An exposed β-strand edge is an awkward thing to bind. Its backbone offers hydrogen bonds to any strand that lines up beside it, so selectivity must come from side chains, which here meet a surface of glutamates, tyrosines and scattered aliphatic groups. The target is a twin-arginine translocation signal domain-containing protein from Haloferax, and the binder is a 65-residue miniprotein. Every structure and binding effect below is a computational prediction, with no experimental measurement behind it.

Target sequence: MNERMDNQRSRRSFLKRSAVATAGISGLSIGMIGSSAAASTKYYVVYKSQKGSGINKKSKLQARVEWDVKDGILTYAEYSLSGNAGGVGEEFNGITYETESGGVGEGYYTVYAEGDYYGFQGSAGDYKHTIEVQVQDDGSSHANTSHRTVKVDEGTR

Starting binder: ERVLYPLSDPVRRPLPDGGGYYETYYAYYERDGRRYYLEYYYEYRYNRRGRPVLVYARSRILSAR

A model of the two together, with the target as the first chain:
Amino acid sequence: MNERMDNQRSRRSFLKRSAVATAGISGLSIGMIGSSAAASTKYYVVYKSQKGSGINKKSKLQARVEWDVKDGILTYAEYSLSGNAGGVGEEFNGITYETESGGVGEGYYTVYAEGDYYGFQGSAGDYKHTIEVQVQDDGSSHANTSHRTVKVDEGTR
Amino acid sequence: ERVLYPLSDPVRRPLPDGGGYYETYYAYYERDGRRYYLEYYYEYRYNRRGRPVLVYARSRILSAR
């Protein structure tokens, strides 16, 4: 039972991020990715969507994006996503959708995600966080979020 | 936008702390005649009802190591 549900969910999550048009299997091209250290600038940024008031723990959906730029083109792109519930009795029910556009070979990279929550802050019941982070070949970034947008950190690495 | 081509079925492993499991996927996309290979990492934990929920997701480009 759980294995069947988990497999089905994993397949749906995977397919949400890709179109399966050609099932080509080929060797990995490793050398082209890691060799641009000279003149490359390495960036990171962390944004979150945050909901809550006062001194109580606030719920969040957070995205970290790392990207490298050489000659106006991204040579590296990575995201990570995480979420937390707010205070006592509130729940984080998981990241339910995620997608990317752009990335290596382009002048931008965008990550979008949604997460499901249950809480009492603002209105009792189920609600979502959404977050979209776009990063650019000039090192700039911006985010759109469903609740308060917070830039947690940014810099070079 | 980006079209991903899967390279493998998902591989599932238990989390070291026993609180759930993770899955890894490999895929690539093509741009300007080049392929860019990706690893996706998904971490699941069980909620109060015993259902797995996705709590952490990561995508990174594979590089030579």

In the starting model, the binder's fourth strand pairs with the target backbone at Y79, L81 and I95, while binder arginines form salt bridges with target E91, E100 and E106. Each variant mutates the working design, the best binder so far, and is compared with it.

We begin with A57K, which is expected to reduce affinity. Binder A57, in the fourth strand, lies against target L81. Lysine keeps the backbone bond to L81 but turns its side chain to target Y79 and E98, forming a salt bridge with the latter. The compact fit of alanine may be worth more than an exposed ion pair, so alanine stays.

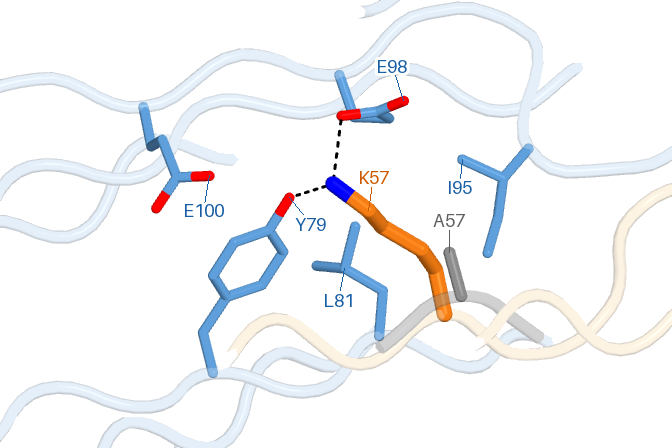
A57K near target Y79, L81 and E98, with the old side chain gray, the new one orange and target residues blue. Only one of the repeated predictions is pictured each time, with dashes for its possible hydrogen bonds; some don't hold up in repeat predictions, and the text doesn't count them.

With V53N/A64V, both in the fourth strand, computed binding goes down. Valine 53 rests against target N93; asparagine adds a hydrogen bond to that residue's backbone and touches target G94. Position 64 has no lasting contact either way. Binder R2 and R31 lose packing with target glutamates, which may offset the new bond.

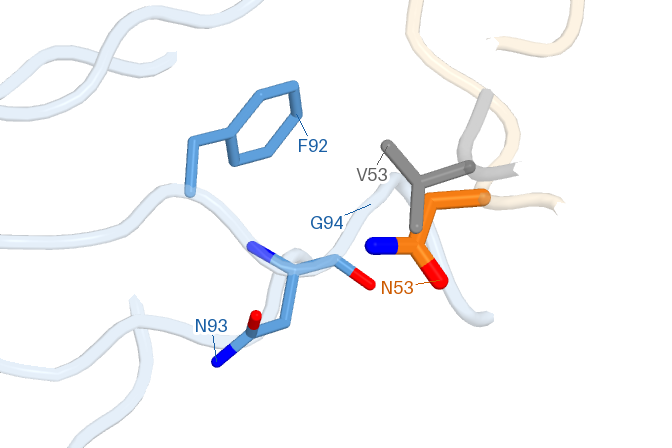
V53N beside target F92, N93 and G94.

Y56N/R58Y is expected to reduce affinity sharply. Both original side chains sit on the pairing strand and cover target S80. The variant cannot be placed on the target with confidence, so we have no new contacts to interpret and cannot divide the blame.

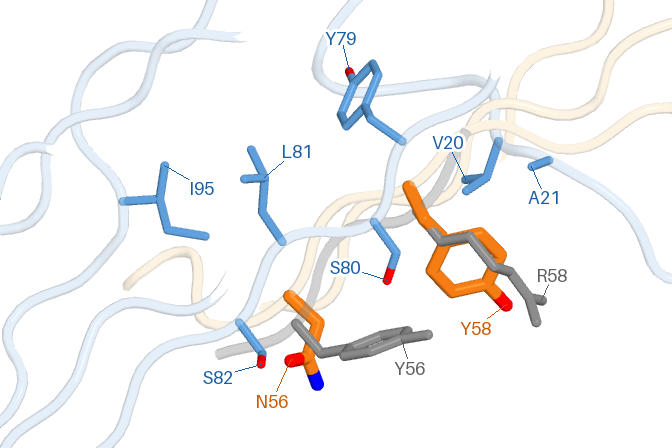
Y56N/R58Y with target Y79, S80, L81 and S82.

For Y25V, computed binding goes up. In the binder's second strand, tyrosine only grazes target S10, whereas valine settles against target L15. Valine favors β-structure and plausibly suits this greasy partner. As the binder readjusts, its Y26 meets target I25 and its I61 gains a backbone bond to target A77. This becomes the working design.

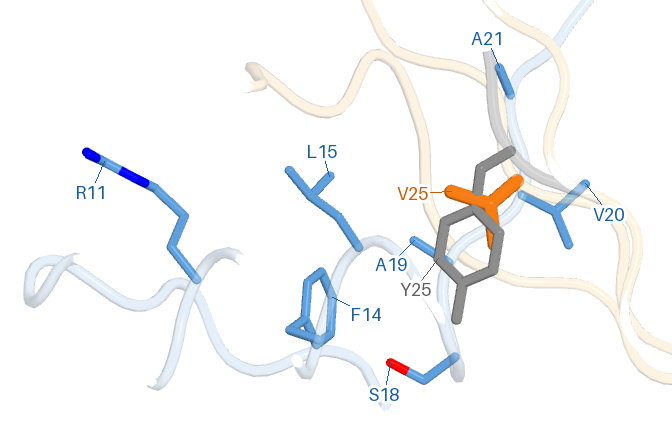
Y25V near target F14, L15 and S18.

E1R/V25Y sends computed binding down. The restored tyrosine lies against target F14 instead of L15, and the binder's first residue loses a faint contact with target T99. This agrees with a preference for valine at 25, although E1R may contribute. V25 is retained.

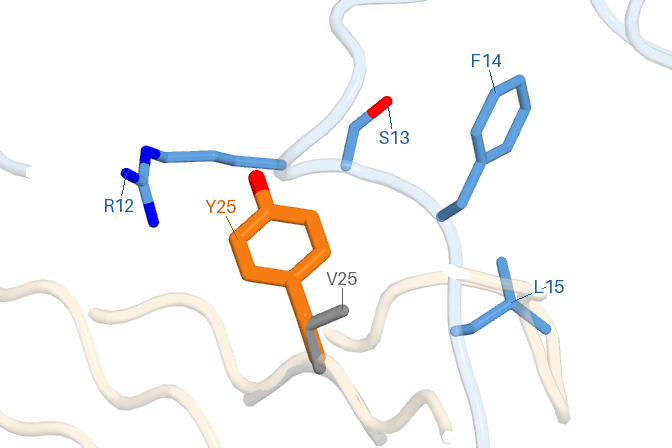
V25Y near target F14 and L15, with the old binder overlaid on the new pose.

Y26N/Y56K leaves computed binding about level. Asparagine gives up the second strand's contact with target I25, and lysine at 56 leans on target E78 where tyrosine covered S80. The binder docks differently, so the tie says little about either contact, and neither mutation is kept.

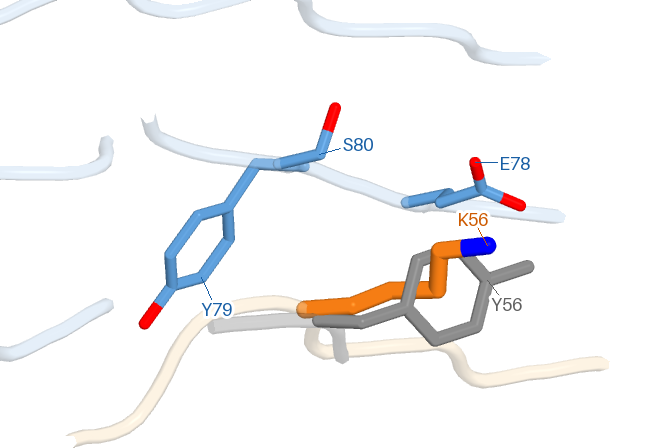
Y56K near target E78, Y79 and S80, with the old binder overlaid on the new pose.

E23L/Y44F is expected to reduce affinity. In the second strand, leucine finds target F14 where glutamate had no regular partner; position 44, in the third, stays off the interface. Meanwhile binder V25 loses target L15, and binder I61 and R65 lose target Y76. The new hydrophobic contact may come at the expense of existing ones.

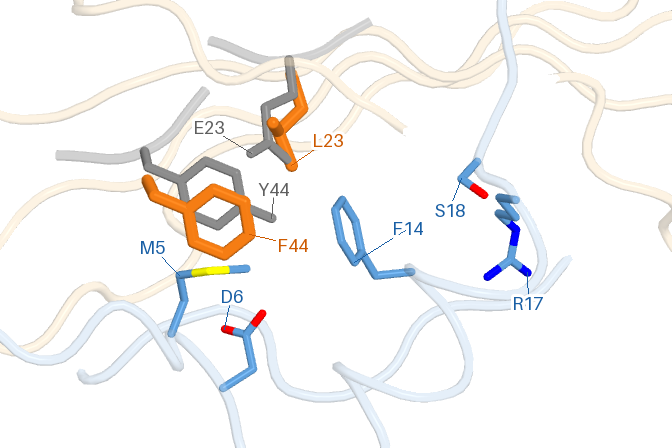
E23L/Y44F with target F14, R17 and S18.

L38Q has little effect on computed binding. This third-strand leucine hardly reaches target E100, while glutamine donates a hydrogen bond to it. An amide suits a carboxylate, but binder V25 and Y26 lose their hydrophobic partners, perhaps cancelling the benefit. The working design is unchanged.

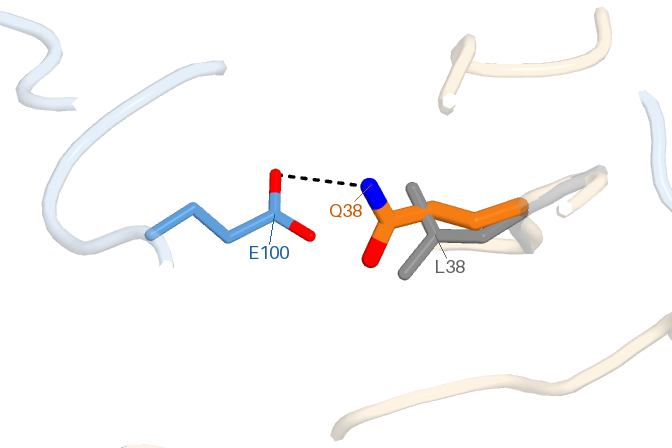
L38Q beside target E100.

L38Q/L54P is expected to enhance affinity. Q38 again bonds to target E100. In the fourth strand, proline preserves leucine's packing and backbone bond with target I95 and also touches target R12. Having no amide hydrogen, proline must make that bond through its carbonyl. Binder N47 and R48 gain hydrogen bonds to target N93 and E91.

Since L38Q alone was neutral, proline appears to make the difference, at least alongside Q38, perhaps by stiffening this end of the strand. Both mutations are carried forward.

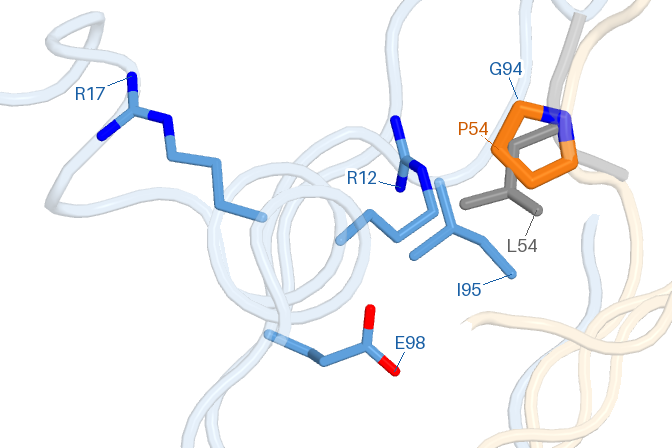
L54P near target R12, G94 and I95.

Computed binding goes down with L7F/Y26N. Loop residue L7 brushes target A21, T22 and L28, whereas phenylalanine finds no stable partner. Position 26 is now off the interface with either side chain. Binder P6 also leaves target S18, hinting that the loop is disturbed.

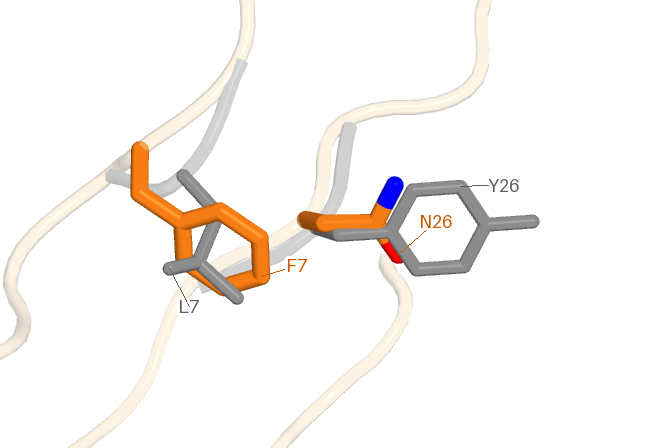
L7F/Y26N, with the old binder overlaid on the new pose and no target residue close enough to draw.

V53A/A64D is also expected to reduce affinity. Valine 53 now spans target N93 and G94, and alanine reaches only N93. Position 64 trades a marginal contact with target I33 for one with M32. Both replacements of V53 fare worse, suggesting that its branched shape fits here, but each comes with a mutation at 64.

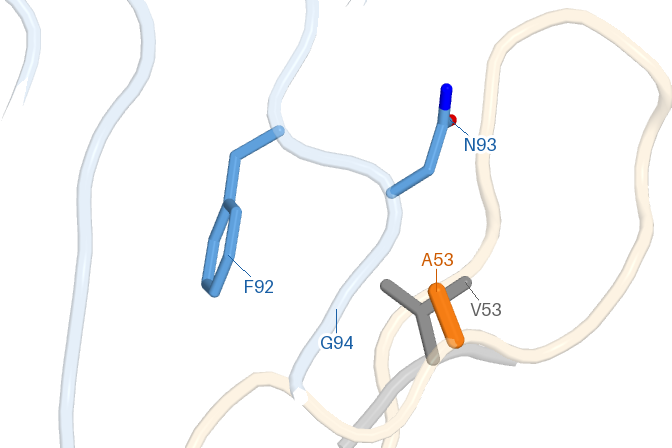
V53A beside target F92, N93 and G94.

P6M/S63R lowers computed binding. The loop proline nestles against target F14 and S18, and methionine holds neither. Arginine at 63 loses serine's glancing contacts with target S29 and I33. Binder R2 and R31 also lose bonds to the target backbone at G102 and V104, so the cost may extend beyond the mutated sites.

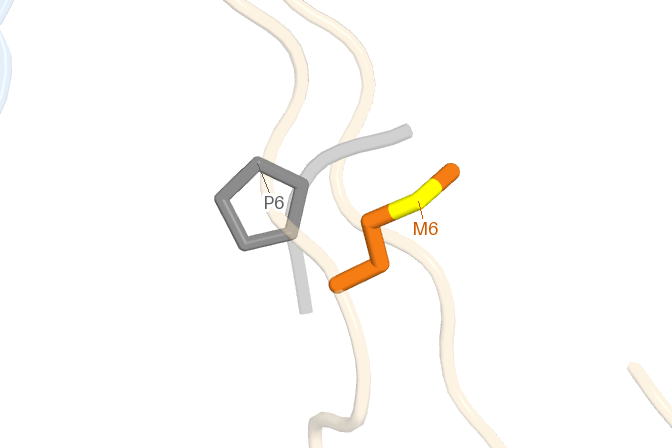
P6M, with the old binder overlaid on the new pose and no target residue near enough to show.

For Y37M/Y42N, in the third strand, computed binding goes down. Y37 touches target L28, and methionine does not. Y42 lies against target R12 and E98, while the shorter asparagine scarcely reaches E98. Binder N47 and R48 lose their hydrogen bonds too. Lost aromatic surface is a reasonable explanation, though either position could be responsible.

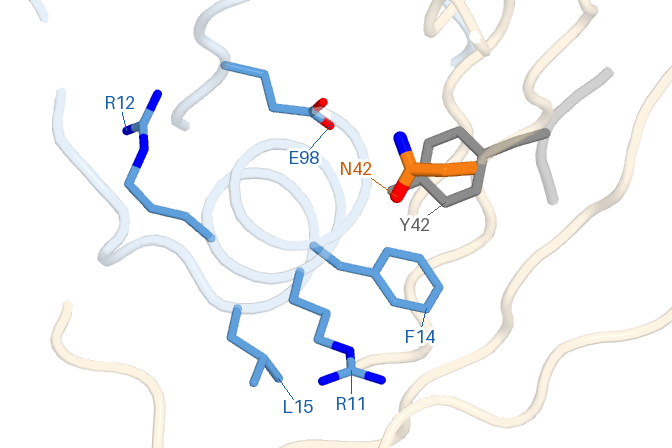
Y42N near target R12, F14 and E98.

I61F/R65Q is expected to enhance affinity. Late in the fourth strand, isoleucine contacts target I33 and V104; phenylalanine contacts target Y76 and V104 and keeps the backbone bond to A77. A ring beside a tyrosine is a plausible gain. Position 65 has no persistent contact before or after, but its share is not separately tested. Both mutations enter the working design.

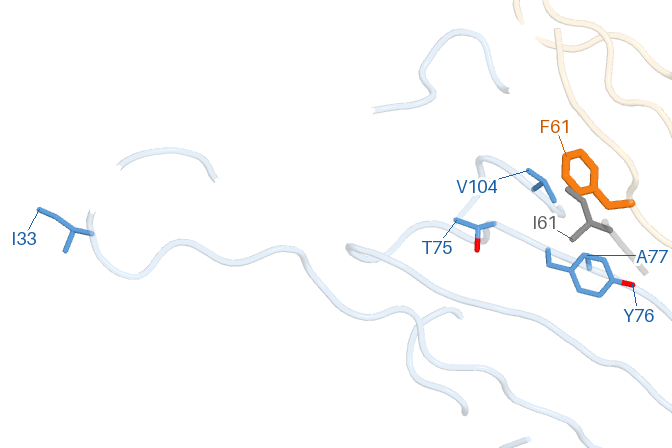
I61F among target Y76, A77 and V104.

D9S/Y42R leaves computed binding essentially unchanged. Loop position 9 remains away from the target. Arginine at 42 replaces tyrosine's packing against target E98 with a salt bridge and also touches target F14, while binder N47 loses its bond to target N93. A long cation seems a workable substitute, but the working design keeps tyrosine.

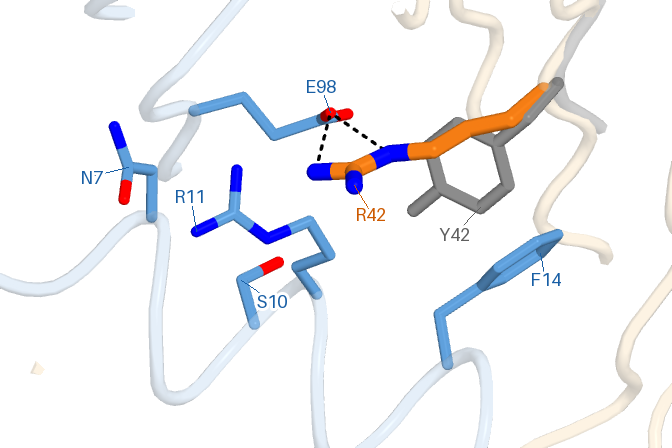
Y42R near target F14 and E98, with the old binder overlaid on the new pose.

Y26D/R58H is expected to leave affinity about the same. Aspartate at 26, where tyrosine had no partner, just skims target K16. Histidine at 58 exchanges arginine's salt bridge with target E78 for a hydrogen bond and still covers S80. A polar partner for E78 may be enough. Neither mutation is adopted.

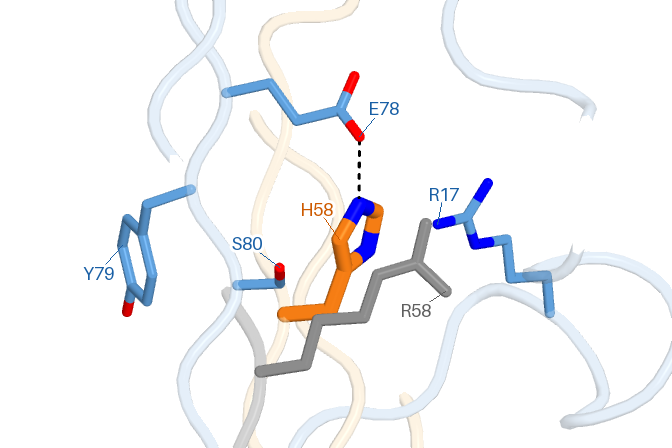
R58H beside target E78, Y79 and S80.

With Y37K/Y42E, computed binding goes down steeply. Position 37 has no steady target contact in either form. Glutamate at 42 puts a negative charge beside target E98, where tyrosine had rested, and binder N47 and R48 lose their hydrogen bonds. Repulsion fits the series at 42: arginine is tolerated, asparagine fares worse and glutamate worst. Both losing variants also replace Y37, however, which could matter to the binder's fold.

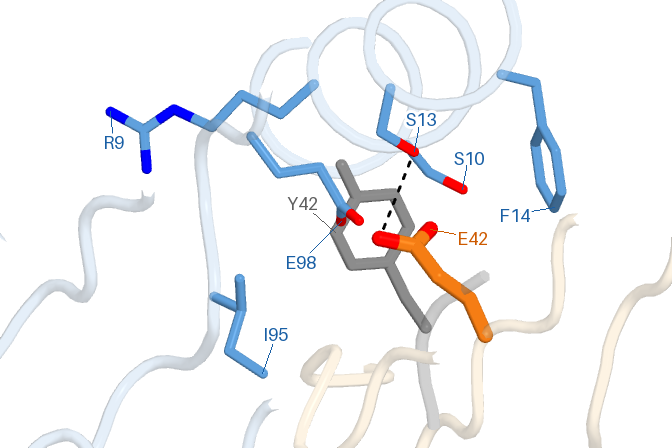
Y42E near target F14, I95 and E98.

L4R/Y26K makes no clear difference to computed binding. Unlike the unengaged leucine, arginine at loop position 4 touches target F14, hydrogen-bonds to S18 and forms a salt bridge with E100. Position 26 stays out of contact. Binder S59 loses its bond to target E100 and binder F61 loses target Y76, so gains and losses may balance. The working design stands.

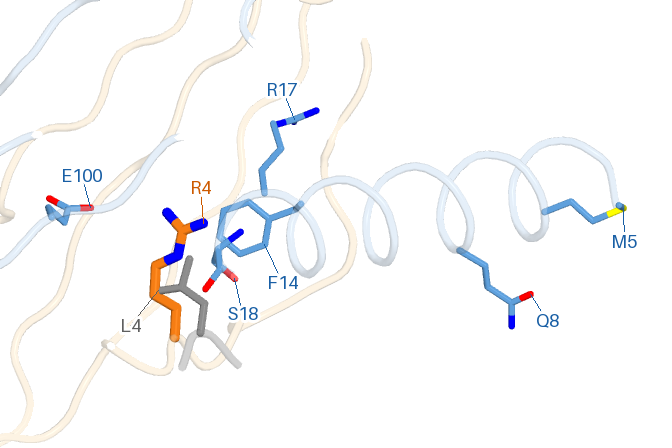
L4R near target F14, S18 and E100.

L7R is expected to reduce affinity. This loop leucine has no steady target contact in the working design, and arginine only approaches target R11. The contacts do not explain the decline well, and leucine is kept.

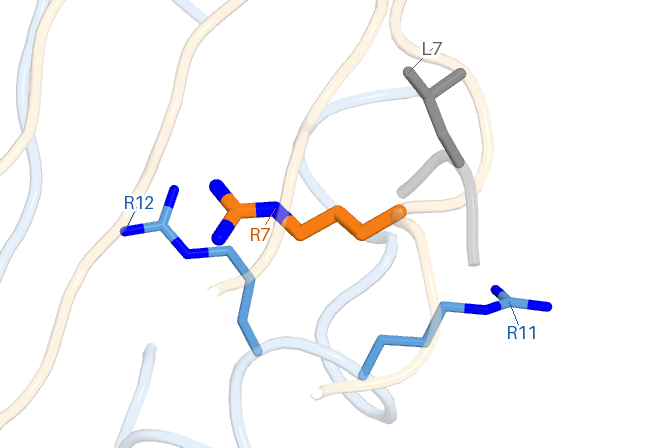
L7R near target R11 and R12, with the old binder overlaid on the new pose.

The best design overall carries Y25V/L38Q/L54P/I61F/R65Q. Its computed binding is far above that of the starting binder, and its interface is predicted with confidence.

Final binder: ERVLYPLSDPVRRPLPDGGGYYETVYAYYERDGRRYYQEYYYEYRYNRRGRPVPVYARSRFLSAQ

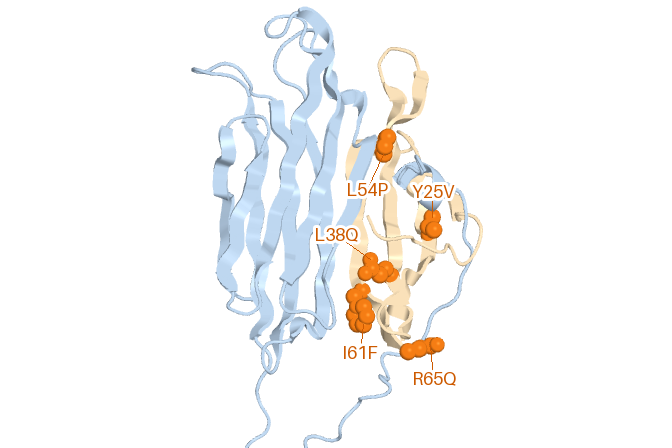
The final complex, with the target pale blue, the binder pale orange and side chains that differ from the start as orange spheres.

What does this target want? The predictions favor a binder strand whose positions 54, 57, 59 and 61 pair with the backbone of target I95, L81, Y79 and A77. Along it they favor valine at 53, proline at 54, a small alanine at 57 and, probably, an aromatic ring at 61 against target Y76 and V104. Valine is preferred to tyrosine at 25, although its contact does not persist in the final model.

Around that strand, the favored design meets target glutamates with donors and cations: binder Q38, Y40 and S59 at E100, R31 at E106, R49 at E91, and R58 at E78, where histidine is also tolerated. Binder position 42 suits tyrosine or arginine facing target E98. The predictions argue against an acid there, lysine at 57, the Y56N/R58Y pair, and the replacements tried for binder P6 and L7. They also discourage adding a salt bridge or hydrogen bond at the cost of existing packing.